Shaping a helical minibinder against an actinomycete phasin

A lone histidine sits among the helices of this target, a phasin family protein from Actinomycetes, with a tyrosine one turn away and largely nonpolar surface on either side. The minibinder has 64 residues and lays two helices across that site. All structures and outcomes here come from computation, not experiment, so anything said about binding is a prediction.

Target: MADAKTTAQNVTADLEATAGRIRELNEKLITAAKQNGNVSLDVYEKTLTDMLSFSQQAADSTQNEVISAITKAHSDYITSITKVFTGAARDALK

Starting binder: SKKELIKEQEKHEKEVKKEAKEIAKEMKKDDDDDGKIEKIIKLFKLINQSNERFYELLKILLES

The predicted pose of the binder on its target:
């Protein structure tokens, strides 16, 4: 019963849920920065990394080399931007 | 084509990464907290837009 179409639908749902969770995480960071001038950037980075790892596992389950490769490239890109952001935020909010 | 969409996404990500670095650089120059918070919000908006664009690409690729 788990055919390619069902697998693609499950992966799409997992990725959409992950995108929503990342959006919520980012909004929580904005709120914390506004309210306290202090954010738990270590927790943010760890949580984001776990979410990206879940996305990679979902992408890998398609057994499609192209899907896996572009997901990895995207995860690296998001991680890179995040480190620029968290580094700057740490410095700015001292 | 699917290859063209992937290349456009890669180009987008390079441009966003460059913009994020410039915003972070400008954030370090800001003297007040309101300017710094504005830059943080701008960075989050860029990340959200780029991430949503990527998931739309994946959806297209998976439907084929």
């Amino acid at each position: 019963m788990a055919d390619a179409k069902t697998t693609a639908q499950n992966v799409t749902a997992d990725l959409e849920a992950t995108a929503g969770r990342i959006r919520e995480l980012n909004e929580k960071l904005i709120t914390a920065a506004k309210q306290n001038g202090n954010v738990s950037l270590d927790v943010y980075e760890k949580t984001l990394t776990d979410m990206l790892s879940f996305s990679q596992q979902a992408a890998d389950s398609t057994q499609n080399e192209v899907i896996s490769a572009i997901t990895k490239a995207h995860s690296d890109y998001i991680t890179s931007i995040t480190k620029v952001f968290t580094g700057a935020a740490r410095d700015a909010l001292k | 084509s699917k290859k063209e969409l992937i290349k456009e996404q890669e180009k987008h990500e390079k441009e966003v990464k460059k913009e994020a670095k410039e915003i972070a650089k400008e954030m370090k120059k800001d003297d007040d907290d309101d300017g710094k918070i504005e830059k943080i919000i701008k960075l989050f908006k860029l990340i959200n837009q780029s991430n949503e664009r990527f998931y739309e690409l994946l959806k297209i690729l998976l439907e084929s």

Each mutant is built on the baseline, the best design up to that point, and compared with it. Changes always refer to binder residues.

Mutant 1. K36G+F44W+N51Y+Y55F scores far below the baseline. No reliable bound arrangement emerges, so there are no new contacts to inspect. In the baseline, K36 hydrogen-bonds to the backbone of target A92, N51 to target H74 and Y55 to target S55, while F44 rests against target N26, L29, I30, Y44 and F85. Lost hydrogen bonds or added bulk could be responsible, but the four changes cannot be separated.

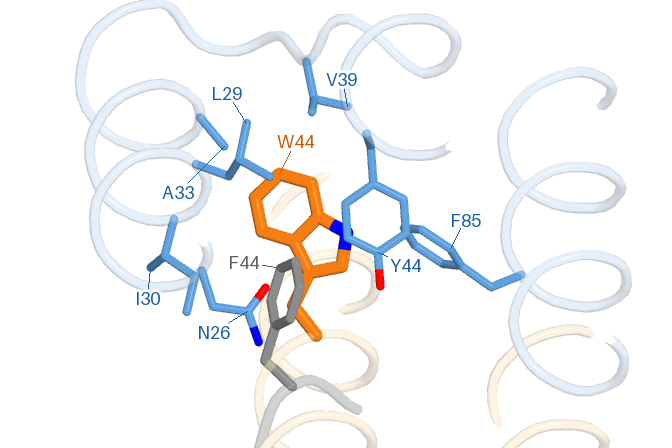
F44W beside target N26, L29, I30, Y44 and F85, with the old side chain in gray, the new one in orange and target residues in blue. Each close-up shows one of several predicted models, with close polar atoms joined by dashes; only those that persist from model to model count as bonds in the text.

Mutant 2. F54D is computed to be unfavorable. The phenylalanine, on the second helix, lies against target I70, T71 and H74. Aspartate hydrogen-bonds to target H74 and Y77 but leaves I70 and T71, and binder E13 loses its own bond to H74. The new bonds probably fail to repay the cost of stripping water from a charged group.

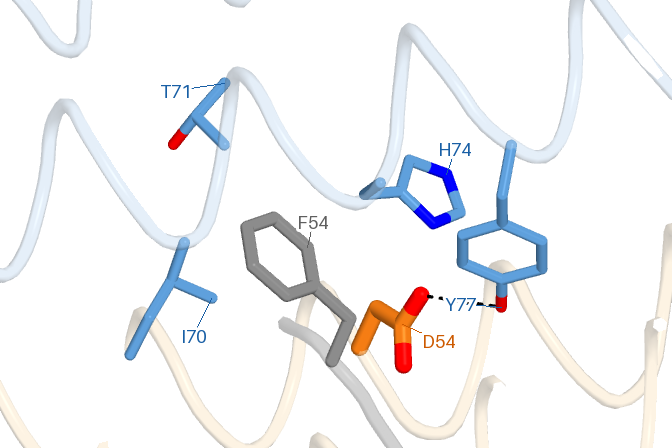
F54D with target I70, T71, H74 and Y77.

Mutant 3. L62D also scores below the baseline. Near the binder's C-terminus, leucine covers target A8 and V11. Aspartate trades these for a hydrogen bond to target T12, and binder L58 slips off target I67 and I70. This end of the interface seems to prefer a nonpolar side chain.

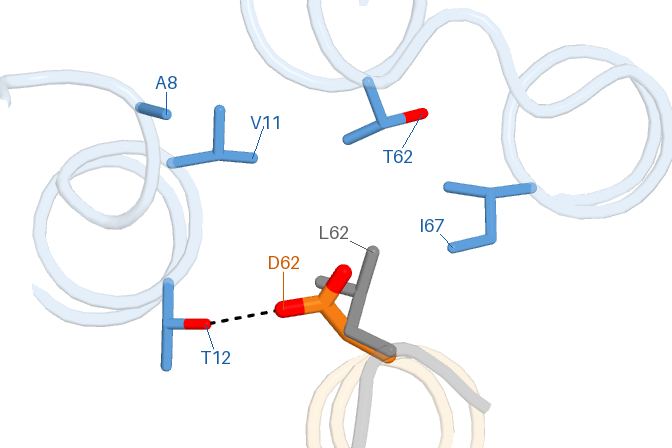
L62D among target A8, V11, T12, T62 and I67.

Mutant 4. E13Q+V16T+K28R scores above the baseline and replaces it. All three are on the first helix. Q13 and T16 stay against target Y77, although position 13 gives up its hydrogen bond to target H74. Where K28 only grazed the target, R28 lies on A88 and forms a salt bridge with D91. That charge pair is a plausible source of the gain, but it is not tested alone.

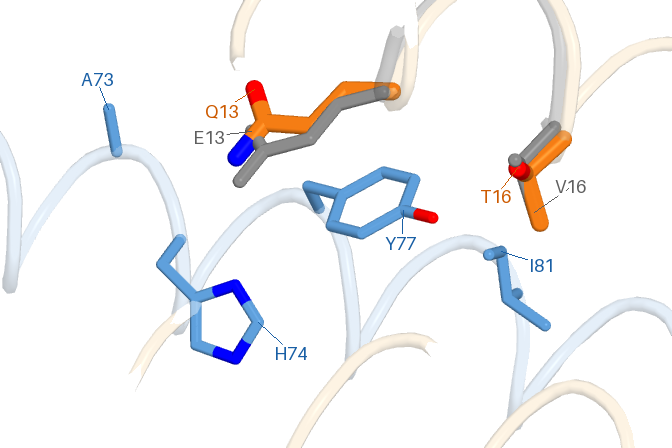
E13Q and V16T near target A73, H74, Y77 and I81.

Mutant 5. F44I is computed to be strongly favorable and becomes the baseline. Isoleucine keeps the contacts with target N26, L29, I30 and F85 while letting go of target V39 and Y44. One turn along, binder I47 now reaches F85 too. A smaller branched side chain may let the second helix settle more comfortably than a rigid ring does, so touching more residues need not mean fitting better.

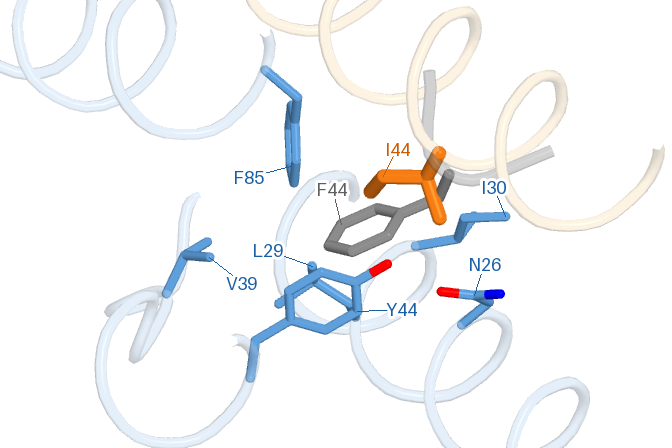
F44I surrounded by target N26, L29, I30, V39, Y44 and F85.

Mutant 6. E15D+M27L+N51F+L62I scores about level with the baseline and is not kept. F51 exchanges asparagine's hydrogen bond to target H74 for broad contact with target I22, L48, L52, H74 and I78. L27 holds target A88 and A92 but not A89, I62 shifts from target V11 and I67 to A8 and T62, and position 15 has no stable contact either way. The extra packing may be offset by the losses.

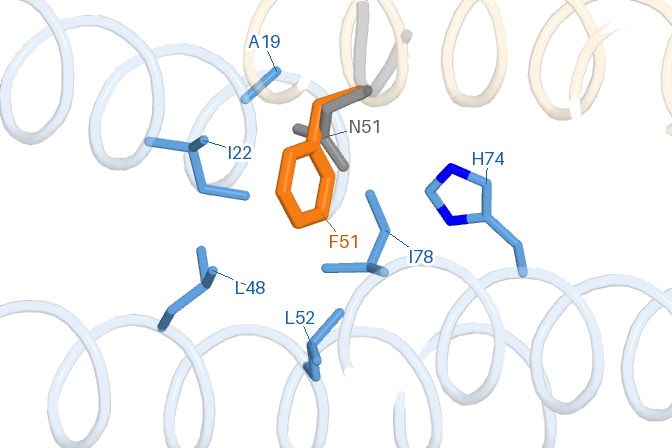
N51F with target I22, L48, L52, H74 and I78.

Mutant 7. H12I+Q13F+N51Q+Y55V lands far below the baseline. Y55 had covered target L15, A19 and I22 and hydrogen-bonded to target S55, whereas valine only brushes the surface. Q51 loses the bond to target H74. F13 spreads over target A73, H74 and Y77, and I12 finds no lasting partner. Vacating the tyrosine's space is a likely cost, though the other changes may share the blame.

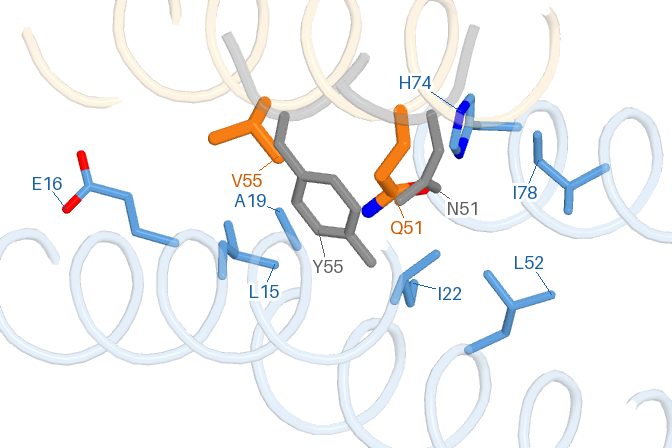
Y55V and N51Q near target L15, A19, I22 and H74.

Mutant 8. N48W+E52Y+Y55R+L57M is computed to be strongly unfavorable. W48 leans on target R23 in place of the hydrogen bond to target N26, and Y52 forfeits the salt bridge with R23. R55 pairs with target E16 but abandons A19, I22 and S55, while M57 remains peripheral. One new charge pair apparently cannot make up for the lost polar contacts and ring packing.

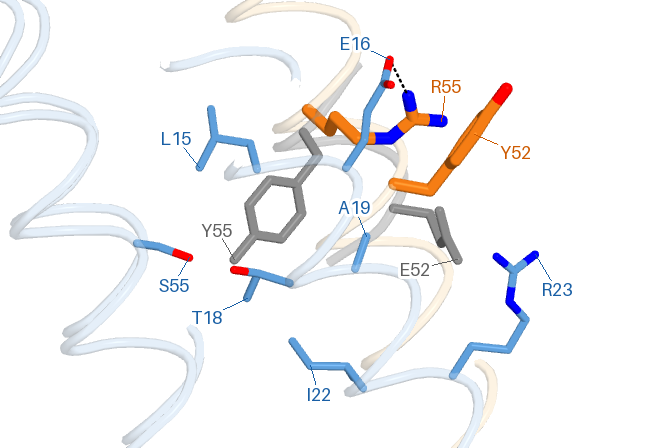
Y55R and E52Y with target L15, E16, A19, I22, R23 and S55.

Mutant 9. Q13D+A20M+I47V+N48W scores below the baseline. W48 touches target R23, N26, E27 and I30, again without the hydrogen bond to N26. The shorter V47 keeps target I81 but loses F85. M20 reaches only I81, as alanine did, and D13 adds a backbone hydrogen bond with target Y77 as binder T16 leaves that ring. The losses at 47 and 48 are reasonable suspects.

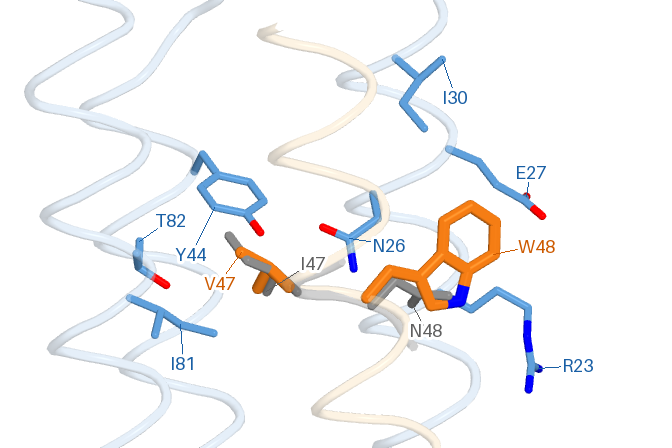
N48W and I47V beside target R23, N26, E27, I30 and I81.

Mutant 10. With R28I+I47M+K59R, the design scores far below the baseline. Two salt bridges disappear: I28 cannot pair with target D91, and R59 rests on target T12 instead of pairing with E16. M47 loses target F85, and binder M27 and I40 come away from target A92 and L93. Together these suggest a looser hold on the target's C-terminal end.

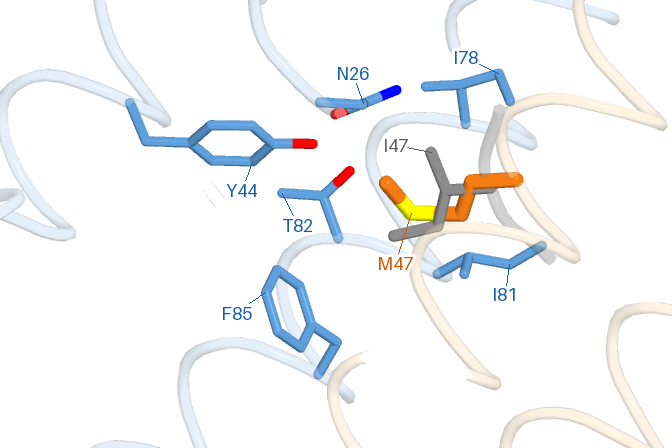
I47M near target I78, I81, T82 and F85.

Mutant 11. A24I+M27N+L57Y is computed to be very unfavorable. I24 and Y57 turn glancing contacts into packing on target V84 and I70, respectively. N27, however, only skims target A88, where methionine covered A88, A89 and A92, and binder K17, A20 and K21 lose contacts along target S80, I81 and V84. A polar amide probably suits the alanine patch poorly, and the bulkier I24 may push the first helix away.

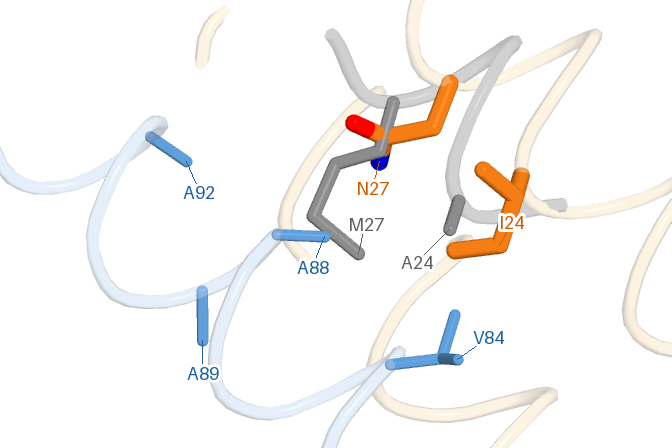
M27N and A24I facing target V84, A88, A89 and A92.

Mutant 12. L43R+I47T+F54H+L58I falls far below the baseline. H54 and I58 keep their predecessors' partners. R43 stays on target F85, adding I81 and a hydrogen bond to T82, while T47 leaves I81 and F85 for target I78. Putting charged and polar groups into this greasy patch is the likeliest problem, though no change is isolated.

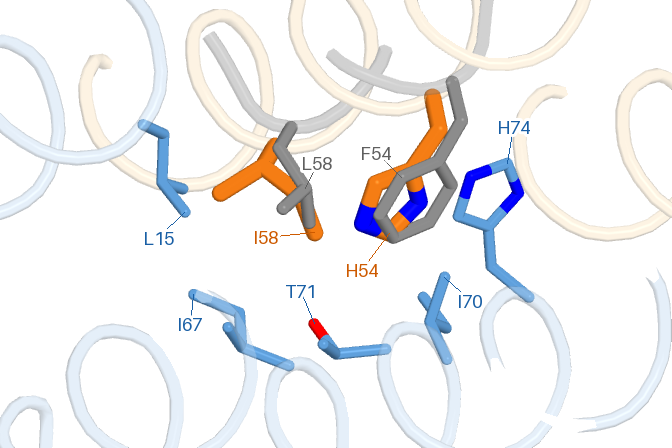
L58I and F54H with target L15, I67, I70, T71 and H74.

Mutant 13. M27L+F54G+Y55F+E63N scores above the baseline, and all four changes carry forward. G54 gives up nearly all contact with target I70, T71 and H74, but binder L58 now reaches T71. F55 loses target L15 and the hydrogen bond to target S55 while picking up T18 and H74. N63 bonds to target T12, where glutamate had no steady partner, and L27 retains target A88 and A92. Removing the ring at 54 may let its neighbors move in, so the trouble with F54D was perhaps the added charge more than the missing ring.

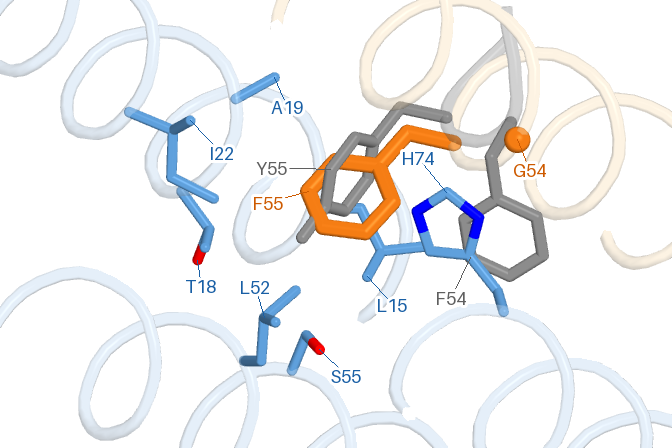
Y55F and F54G near target L15, T18, A19, I22, S55 and H74.

Mutant 14. K17M+K45T+L58I is computed to be roughly neutral, so the baseline stands. M17 replaces a hydrogen bond to target S80 with packing on Y77, S80 and I81. T45 mostly withdraws from target I30, and I58 keeps target L15 and T71 while binder L61 takes over I70. Small gains and losses may cancel.

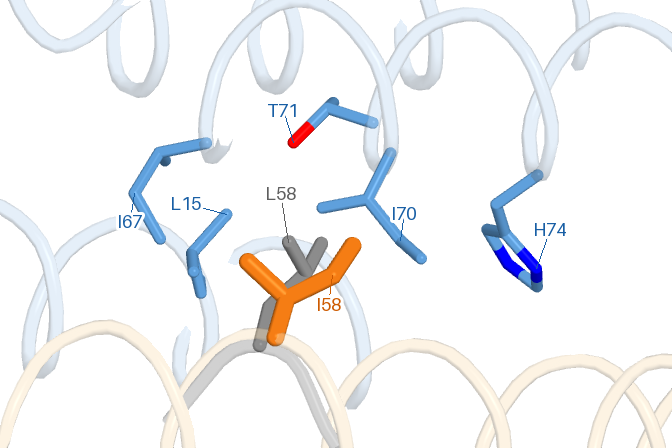
L58I among target L15, I67, I70, T71 and H74.

Mutant 15. F55Y scores about the same as the baseline and is not adopted. The restored hydroxyl hydrogen-bonds to target S55, and the ring gains target L15, loses I22 and keeps T18, A19 and H74. This single change suggests that the hydroxyl is optional here, and that Y55F by itself does not explain the gain in mutant 13.

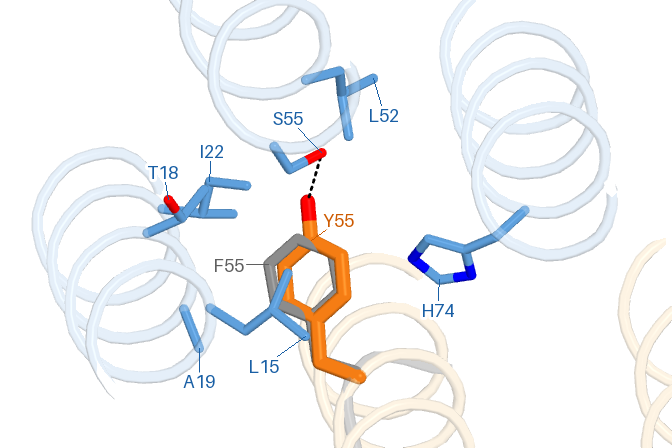
F55Y with target L15, T18, A19, I22, S55 and H74.

Mutant 16. I37L+I40P+F55L is computed to be unfavorable. L37 adds target K34 to its contact with A33. P40 hardly reaches target F85, where isoleucine covered F85, A89 and L93, and binder L27 and K36 both lose target A92. L55 swaps the ring's partners for target L15 and E16. Proline may distort the second helix, and leucine probably fills the ring's space poorly.

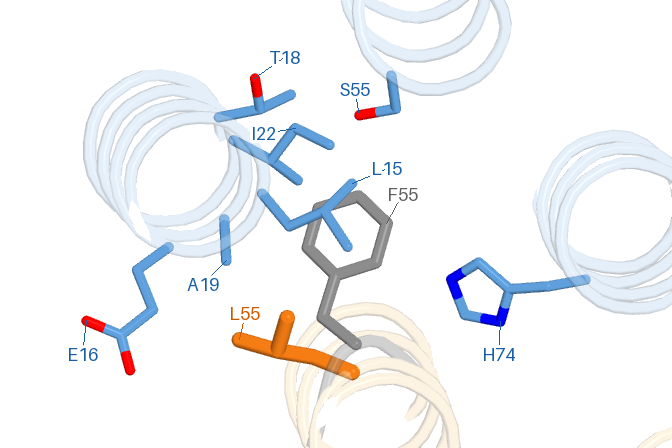
F55L near target L15, E16, T18, A19, I22 and H74.

Mutant 17. R28W+I40A+L62Q scores below the baseline. W28 loses the salt bridge with target D91 and finds no stable replacement. A40 is too short to cover target F85, A89 and L93, and Q62 keeps target A8 but exchanges V11 and I67 for T62. Both ends of the interface lose nonpolar contact, which could account for the drop.

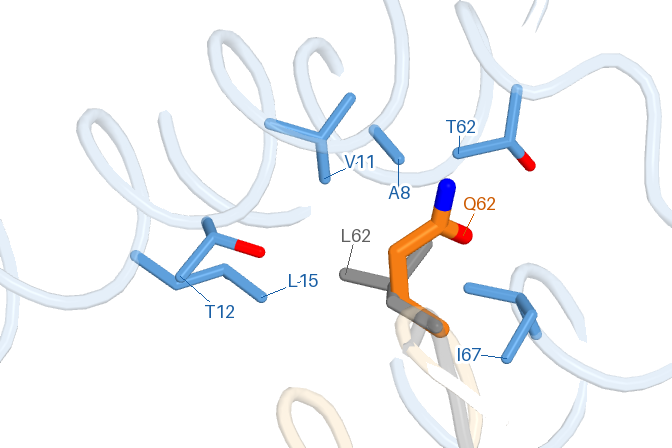
L62Q with target A8, V11, T62 and I67.

Mutant 18. Q13M+A20V+E52D+K59I scores on a par with the baseline and is set aside. M13 stays on target Y77, V20 adds target V84 to I81, and D52 preserves the salt bridge with target R23. I59 lies on target T12, L15 and E16 as lysine did, without the charge pairing. That salt bridge seems dispensable, at least alongside these changes.

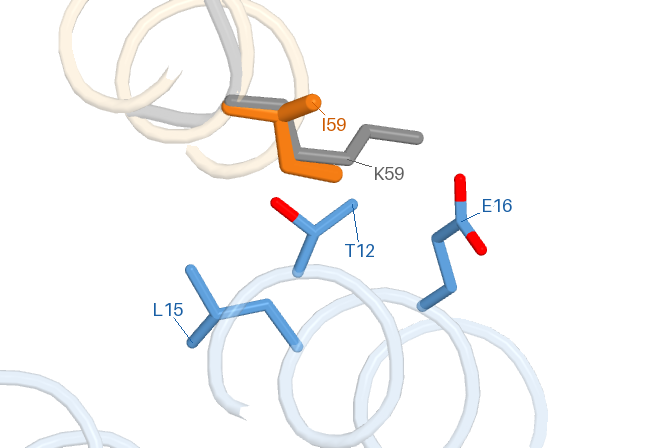
K59I against target T12, L15 and E16.

The best design overall is mutant 13, which carries E13Q+V16T+M27L+K28R+F44I+F54G+Y55F+E63N. It scores far above the start, and its interface is predicted with confidence.

Final binder: SKKELIKEQEKHQKETKKEAKEIAKELRKDDDDDGKIEKIIKLIKLINQSNERGFELLKILLNS

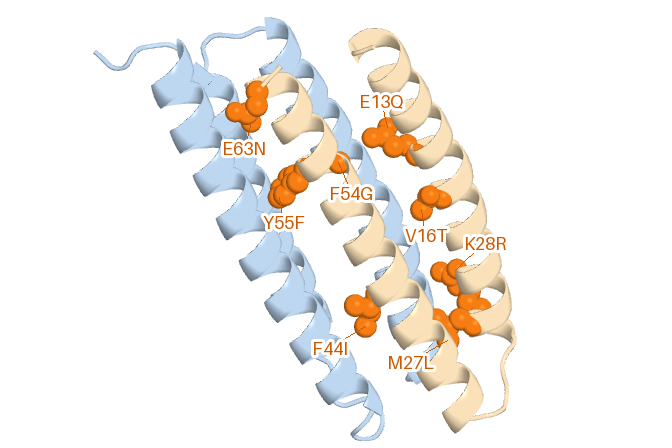
The whole final complex, with the target in pale blue, the binder in pale orange and side chains that differ from the start as orange spheres.

For this target, the predictions favor a second helix with a nonpolar face: binder I40, L43, I44 and I47 around target F85, and L58 and L62 toward target L15, V11 and I67. The clearest single preference is isoleucine over phenylalanine at binder position 44. Position 55 does well with either phenylalanine or tyrosine over target A19 and H74, and position 54 can be as small as glycine in that company. On the first helix, leucine or methionine at 27 suits target A88 and A92.

The best-scoring designs also keep polar pairs, none of them tested alone: binder R28 with target D91, N48 with target N26, and an acid at 52 with target R23. The predictions argue against aspartate at 54 or 62, even when it adds hydrogen bonds. With less certainty, since these changes come in groups, they also disfavor polar residues at 27, 43 and 47, proline or alanine at 40, tryptophan at 48, and giving up the aromatic ring at 55.